# Nanobody mutations against a FeoC-like regulator

How can a nanobody grip a surface where greasy side chains lie among charged ones? Burying nonpolar groups is favorable, but polar groups stripped of water need new partners. The target here was a FeoC-like transcriptional regulator from Frischella. All structures and binding outcomes were computational predictions, and none was measured.

Target sequence: MLLTNIYHYIELNGRVSLLNLTRHFHLKESAIKPMLEFWVRKGKLTAINLPVSACVTNKVCADCHECDPSALQFYQLND

Starting nanobody: QVQLVESGGGLVQAGGSLRLSCTASGRTDDIIETAWFRQAPGKEREFLATVLSINGSTYYMDSVKGRFTISRDKGKNTVYLQMDSLKPEDTAVYYCTAVSLERLKSPYWGQGTQVTVSS

The two are predicted to dock like this:
Amino acid sequence: MLLTNIYHYIELNGRVSLLNLTRHFHLKESAIKPMLEFWVRKGKLTAINLPVSACVTNKVCADCHECDPSALQFYQLND
Amino acid sequence: QVQLVESGGGLVQAGGSLRLSCTASGRTDDIIETAWFRQAPGKEREFLATVLSINGSTYYMDSVKGRFTISRDKGKNTVYLQMDSLKPEDTAVYYCTAVSLERLKSPYWGQGTQVTVSS
């Protein structure tokens, strides 16, 4: 169950980057993003976007090398 | 509540084709994903393919990609699994499953339909 597996993966891992999600599920950003936005629209997830400066200045995530934009977009449970 | 009924199973020779159907009844408006699984004797249940209600997108396991096709007839509340180029290792009980928005952690399951592929 792909749509629910995405939800449960975020539930288990807390805040998860779009980059991590695309790698974990072997899906292109264009395929997985509508599923994440479905959960956001249903009030189950919150989308968090960090500025590009967060990647360049601090390297605040392990997946944030070369300032990939998908490493700056995060999803977490909306609770 | 949602009820799922599988049909279309049977005996087929290797290289043959079979089409399974999964008809949903009850509160089907809340279904967000429908999938096919199979279980061969002595093995764990295996995911095969899924279709999403949100946009009709389909996803397949590599073991069946190119041979199996999942499709949906929204007007009949029916999801199909077209199985082509069947092999003896495809012999299993095939299950339809669905997840509703109200029951995210407890999917509905059909009773299953037997598929037997002879060599």
């Amino acid at each position: 169950m792909l749509l629910t597996n995405i939800y449960h993966y975020i539930e288990l891992n807390g805040r998860v980057s779009l980059l991590n999600l695309t790698r974990h599920f072997h899906l292109k950003e264009s395929a997985i993003k509508p599923m994440l936005e479905f959960w956001v629209r249903k009030g189950k997830l919150t989308a968090i976007n960090l500025p590009v400066s967060a990647c360049v200045t601090n390297k605040v995530c392990a997946d944030c090398h070369e300032c990939d934009p998908s490493a700056l977009q995060f999803y977490q449970l909306n609770d | 509540q949602v009820q799922l009924v599988e049909s279309g199973g049977g005996l087929v020779q290797a290289g043959g084709s079979l089409r399974l159907s999964c008809t949903a009844s009850g509160r089907t408006d809340d279904i967000i994903e429908t999938a096919w699984f199979r279980q061969a004797p002595g093995k764990e249940r295996e995911f095969l393919a899924t279709v999403l209600s949100i946009n009709g997108s389909t996803y397949y396991m590599d073991s069946v990609k190119g041979r199996f096709t999942i499709s949906r007839d929204k007007g009949k509340n029916t999801v199909y699994l077209q199985m082509d180029s069947l092999k003896p290792e495809d012999t299993a009980v095939y299950y339809c499953t669905a997840v509703s928005l109200e029951r995210l952690k407890s999917p509905y399951w059909g009773q299953g339909t037997q598929v037997t592929v002879s060599s």

Residues are numbered sequentially along each chain, without an antibody scheme. Each candidate was made from the best design so far and compared with it.

## Candidate 1

E33D shortened an acid in the binder's CDR1, and K105S removed a charge from CDR3. The starting design had no reliable pose, so neither old residue had known contacts. The candidate was inferior by the score and was dropped. Its own placement was too uncertain to explain why.

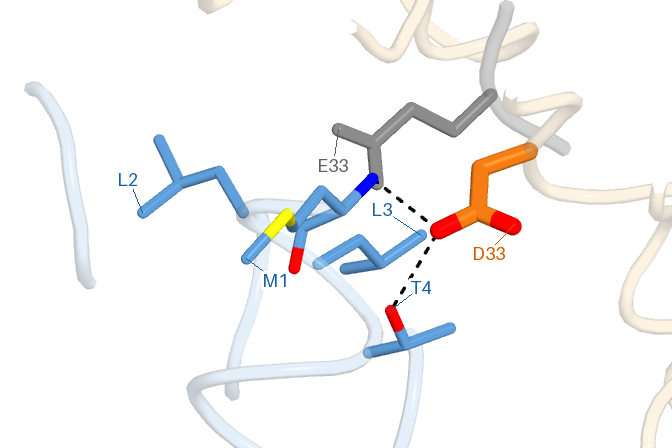
E33D near target Met1 to Thr4, with the old side chain gray, the new one orange and target residues blue. Each close-up shows one of several predicted models, with close polar atoms joined by dashes; the text follows the consensus of the predictions, so the two can differ.

## Candidate 2

L52G and I54M replaced two branched CDR2 side chains whose partners were unknown. Predicted affinity was lower, and the starting design stayed. Again no dependable pose emerged to offer a reason.

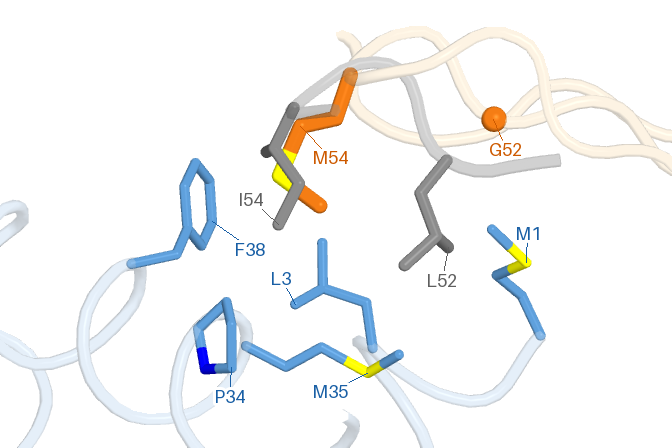
L52G and I54M beside target Leu3, Pro34, Met35 and Phe38.

## Candidate 3

A35Y in CDR1 and V99M in CDR3 enlarged two small residues, also without established contacts. The result was a predicted loss, unexplained for lack of a credible pose, and both were discarded.

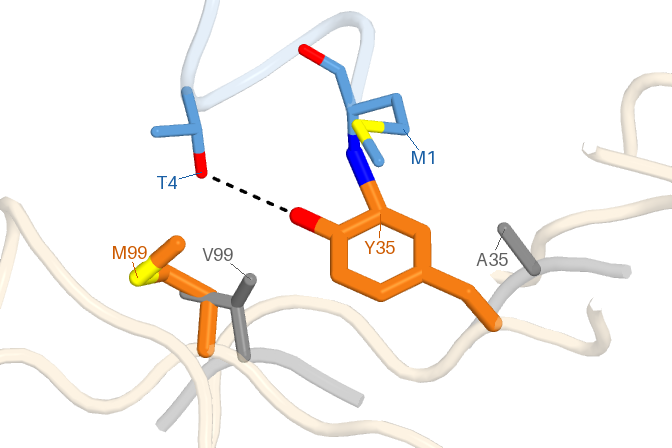
A35Y and V99M near target Met1 and Thr4.

## Candidate 4

L101F and K105R changed two CDR3 residues that had no assignable partners. This candidate was superior by the score and became the best design so far.

A confident pose appeared. Binder Phe101 lay against target Trp39, Lys42 and Lys44, while binder Arg105 touched target His8 and formed a salt bridge with Glu11. An aromatic ring suits tryptophan and the hydrocarbon stems of lysines, and arginine can pair with both oxygens of a carboxylate. Either mutation, or both, may have settled the pose.

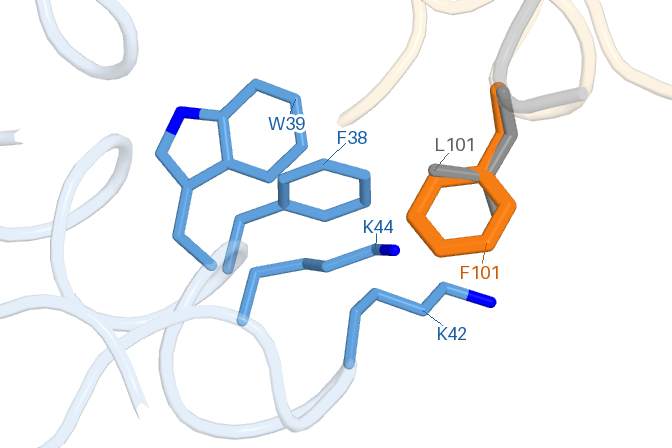
L101F among target Phe38, Trp39, Lys42 and Lys44.

## Candidate 5

E33L and L52I came next. Binder Glu33 had rested on target Met1, Leu2 and Leu3, hydrogen-bonding to the backbone of both leucines, and binder Leu52 had touched target Met35. Predicted affinity was far lower, so neither was kept.

The pose became uncertain. A leucine side chain cannot accept backbone hydrogen bonds, a likely cause, although the altered branching at binder position 52 may have contributed.

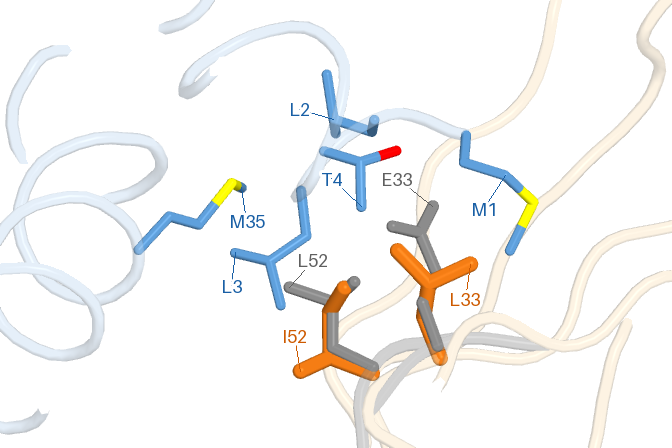
E33L and L52I overlaid on the earlier pose, near target Met1 to Thr4 and Met35.

## Candidate 6

E33L was paired with A98Y in CDR3, where the alanine had only grazed target Met1. A large predicted loss followed, and the pair was rejected.

Again there was no reliable pose. Two such collapses sharing E33L suggested that the glutamate's hydrogen bonds mattered, though the bulky tyrosine could also have interfered.

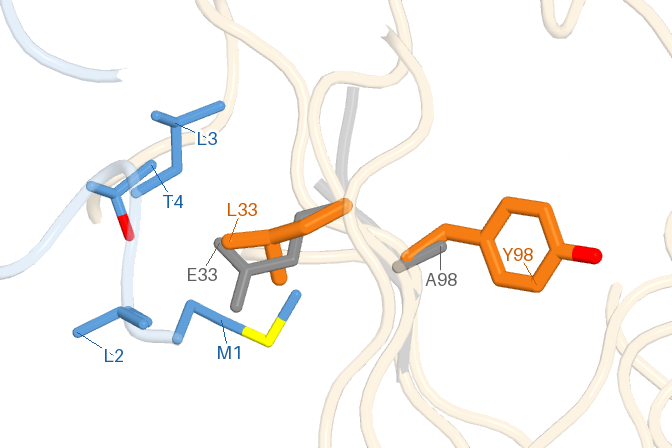
E33L and A98Y overlaid on the earlier pose, near target Met1 to Thr4.

## Candidate 7

I54F enlarged a CDR2 residue that touched target Phe38, and S100D charged a CDR3 position with no lasting contact. The pair gave a predicted gain and was carried forward.

Binder Phe54 reached target Leu3, Pro34 and Met35 as well as Phe38, and binder Tyr59 gained a hydrogen bond to the backbone of target Ala31. Binder Asp100 found no stable partner. Fuller coverage of the nonpolar patch was the likelier explanation, though it was not isolated.

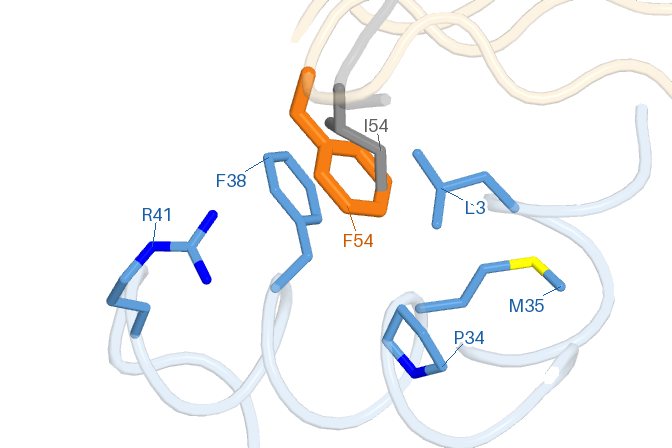
I54F beside target Leu3, Pro34, Met35 and Phe38.

## Candidate 8

F54L shrank the side chain covering that patch, and T97A trimmed a CDR3 residue that brushed target Met1. Predicted affinity was lower, and both were set aside.

Of the patch, binder Leu54 held only Phe38, which binder Phe101 stopped touching. Binder Ala97 still brushed target Met1. New contacts from binder Phe37 and Thr50 to target Met1 and Leu2, respectively, apparently did not compensate for the missing ring.

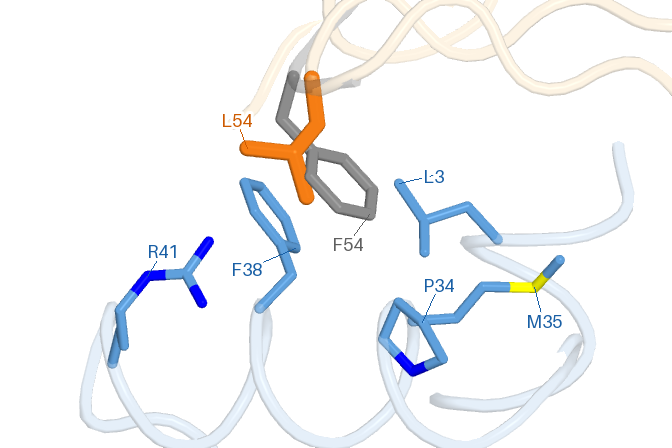
F54L beside target Leu3, Pro34, Met35 and Phe38.

## Candidate 9

I32F replaced a CDR1 residue lying against target Leu3, Phe38 and Trp39. L104T replaced a CDR3 residue that touched target Tyr7 and Trp39 and hydrogen-bonded through its backbone to His8. The candidate was inferior by the score and was not kept.

Binder Phe32 added target Thr4 to its partners. Binder Thr104 kept the backbone bond but traded both aromatics for Thr4, probably too short and polar to cover them. The binder's Tyr59 bond and Phe101's contact with target Lys44 also disappeared.

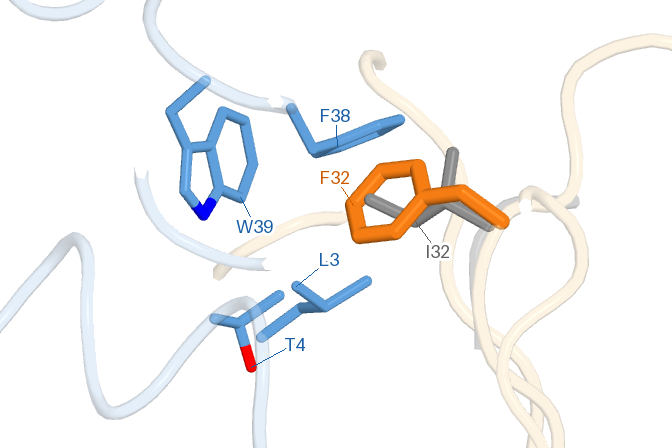
I32F among target Leu3, Thr4, Phe38 and Trp39.

## Candidate 10

N55D in CDR2 and T97V in CDR3 altered residues that only skimmed target Pro34 and Met1, respectively. Predicted affinity was higher, making this the best design so far.

Binder Val97 settled against target Met1, while binder Asp55 had no persistent contact. Swapping a hydroxyl for a methyl plausibly suited the methionine, though the acid may have helped too. The gain came despite binder Tyr59 losing its bond to target Ala31 and binder Phe101 leaving target Phe38.

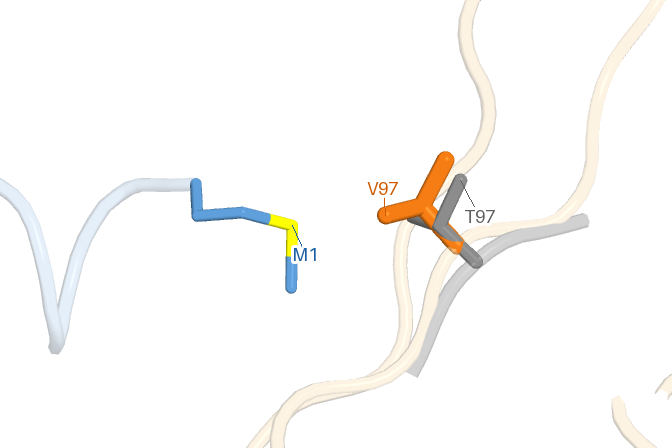
T97V next to target Met1.

## Candidate 11

F54I and F101D replaced two binder rings, the first on the patch around target Met35 and the second on target Trp39, Lys42 and Lys44. The predicted loss was large, and the rings were retained.

No trustworthy pose remained. Isoleucine had supported a pose in candidate 4, so suspicion fell more on the aspartate, which might attract lysines but offers little surface to tryptophan.

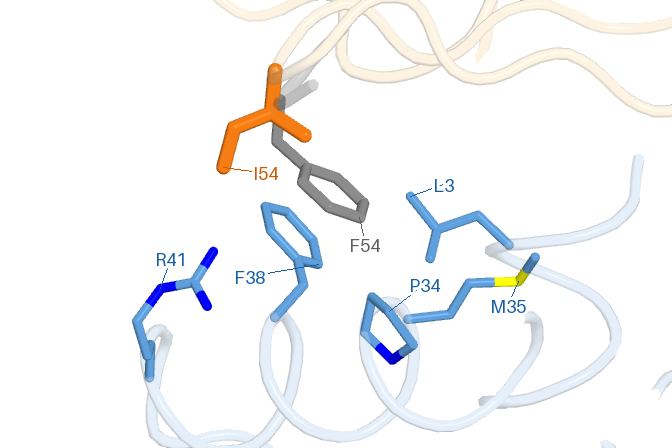
F54I overlaid on the earlier pose, beside target Leu3, Pro34, Met35 and Phe38.

## Candidate 12

Y59P replaced a CDR2 tyrosine touching target Leu2 and Met35. L104F enlarged the leucine lying on target Tyr7 and Trp39 and backbone-bonded to His8. This pair proved inferior by the score and was dropped.

Binder Pro59 kept both partners, Phe104 added target Thr4, and binder Tyr60 gained contacts with target Leu2, Leu27 and the Phe25 backbone. However, the His8 bond vanished, as did binder Glu33's bond to the target Thr4 backbone. The extra packing may have cost hydrogen-bond geometry.

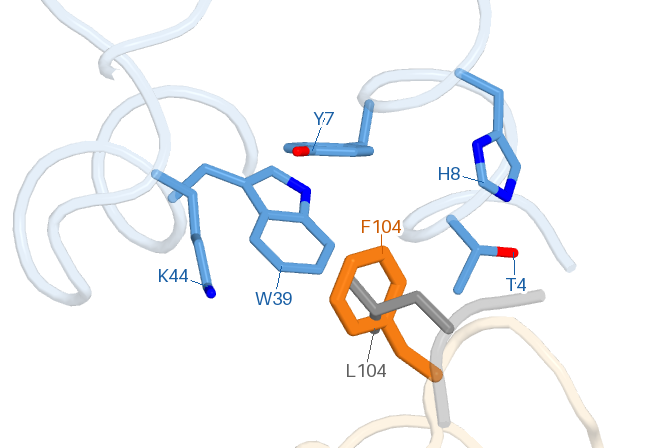
L104F among target Thr4, Tyr7, His8 and Trp39.

## Candidate 13

V99I lengthened a CDR3 residue touching target Met1 and Thr4, while L104I moved the branch point of the side chain on target Tyr7 and Trp39. Predicted affinity was much lower, and neither was adopted.

The pose could no longer be trusted. Both mutations preserved nonpolar character, so at least one position probably demanded a particular shape.

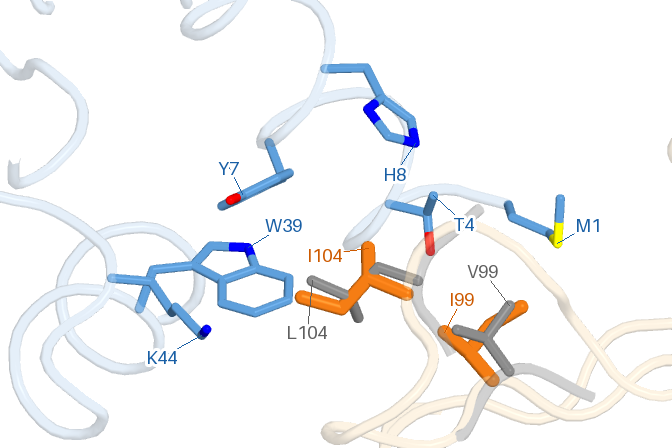
V99I and L104I near target Met1, Thr4, Tyr7 and Trp39.

## Candidate 14

R103D reversed the charge of a CDR3 residue with no consistent target contact. This single mutation brought a predicted gain and was kept.

Binder Asp103 had no stable partner either, but binder Glu33 gained a further hydrogen bond to target Thr4. Direct contacts did not explain the result. The loop may have shifted, or the acid may have suited target Arg41, Lys42 and Lys44 at a distance.

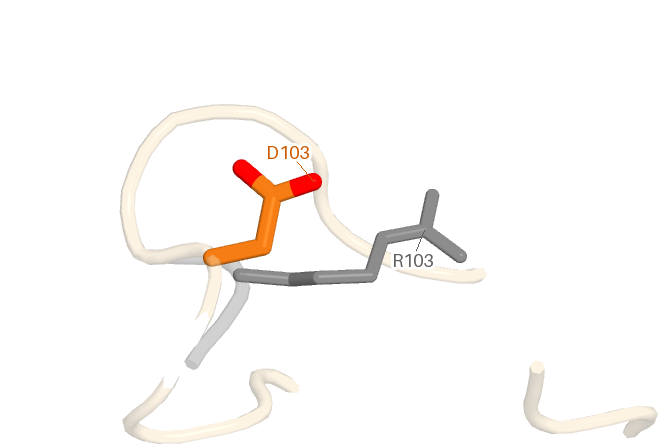
R103D, with no target residue close enough to draw.

## Candidate 15

T50W added bulk in CDR2 where threonine had just reached target Leu2. F54Q put an amide in place of the ring on target Leu3, Pro34, Met35 and Phe38. The candidate was far inferior by the score and was discarded.

Its placement was uncertain. Glutamine likely matched the greasy patch poorly, and tryptophan may have crowded the interface.

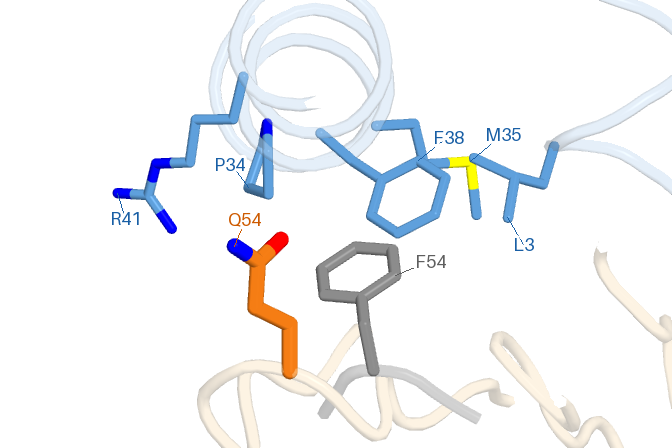
F54Q beside target Leu3, Pro34, Met35 and Phe38.

## Candidate 16

F54L, on the same patch, was combined with F101H, which changed the ring against target Trp39, Lys42 and Lys44. Predicted affinity fell sharply, and the best design so far stood.

There was no convincing pose. Since F54L had retained one in candidate 8, the smaller, more polar histidine probably added to the damage.

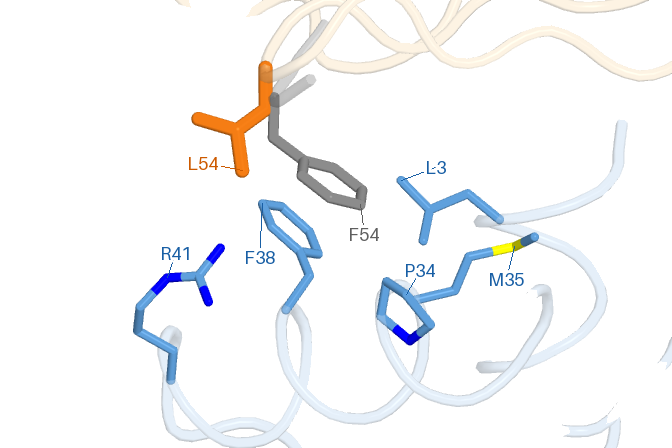
F54L overlaid on the earlier pose, beside target Leu3, Pro34, Met35 and Phe38.

## What the predictions favor

Candidate 14 was the best overall, with a confident interface and far higher predicted affinity than the start. It carried I54F, N55D, T97V, S100D, L101F, R103D and K105R.

Final nanobody: QVQLVESGGGLVQAGGSLRLSCTASGRTDDIIETAWFRQAPGKEREFLATVLSFDGSTYYMDSVKGRFTISRDKGKNTVYLQMDSLKPEDTAVYYCVAVDFEDLRSPYWGQGTQVTVSS

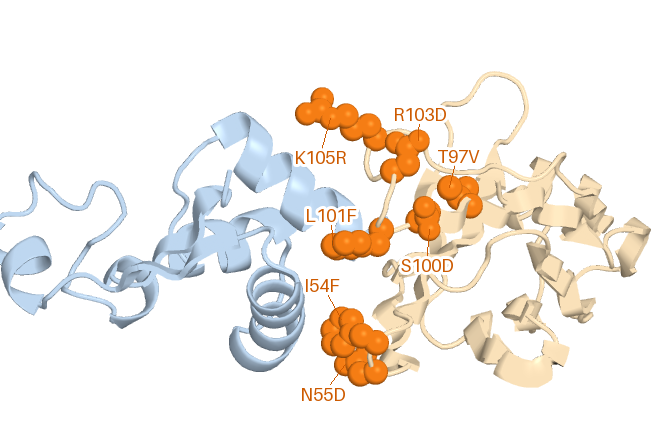
The final complex, with the target pale blue, the binder pale orange and mutated side chains as orange spheres.

The predictions favored phenylalanine at two binder positions: 54, over target Leu3, Pro34, Met35 and Phe38, and 101, against target Trp39, Lys42 and Lys44. Binder Ile32, Leu52 and Tyr59 extended this nonpolar cover, while binder Ala35, Phe37, Phe47, Val97 and Val99 surrounded target Met1.

The modelled polar anchors were binder Glu33, bonding to the target's N-terminal backbone and Thr4, and binder Arg105, pairing with target Glu11. Binder Leu104 combined packing on target Tyr7 and Trp39 with a backbone bond to His8. Aspartates were accepted at binder positions 55, 100 and 103, outside direct contact, but only the last was shown alone to give a predicted gain.

The predictions argued against smaller or polar replacements for either ring, removing the acid at 33, and reshaping Leu104. These cautions came from paired mutations, so blame for any single one remained an inference.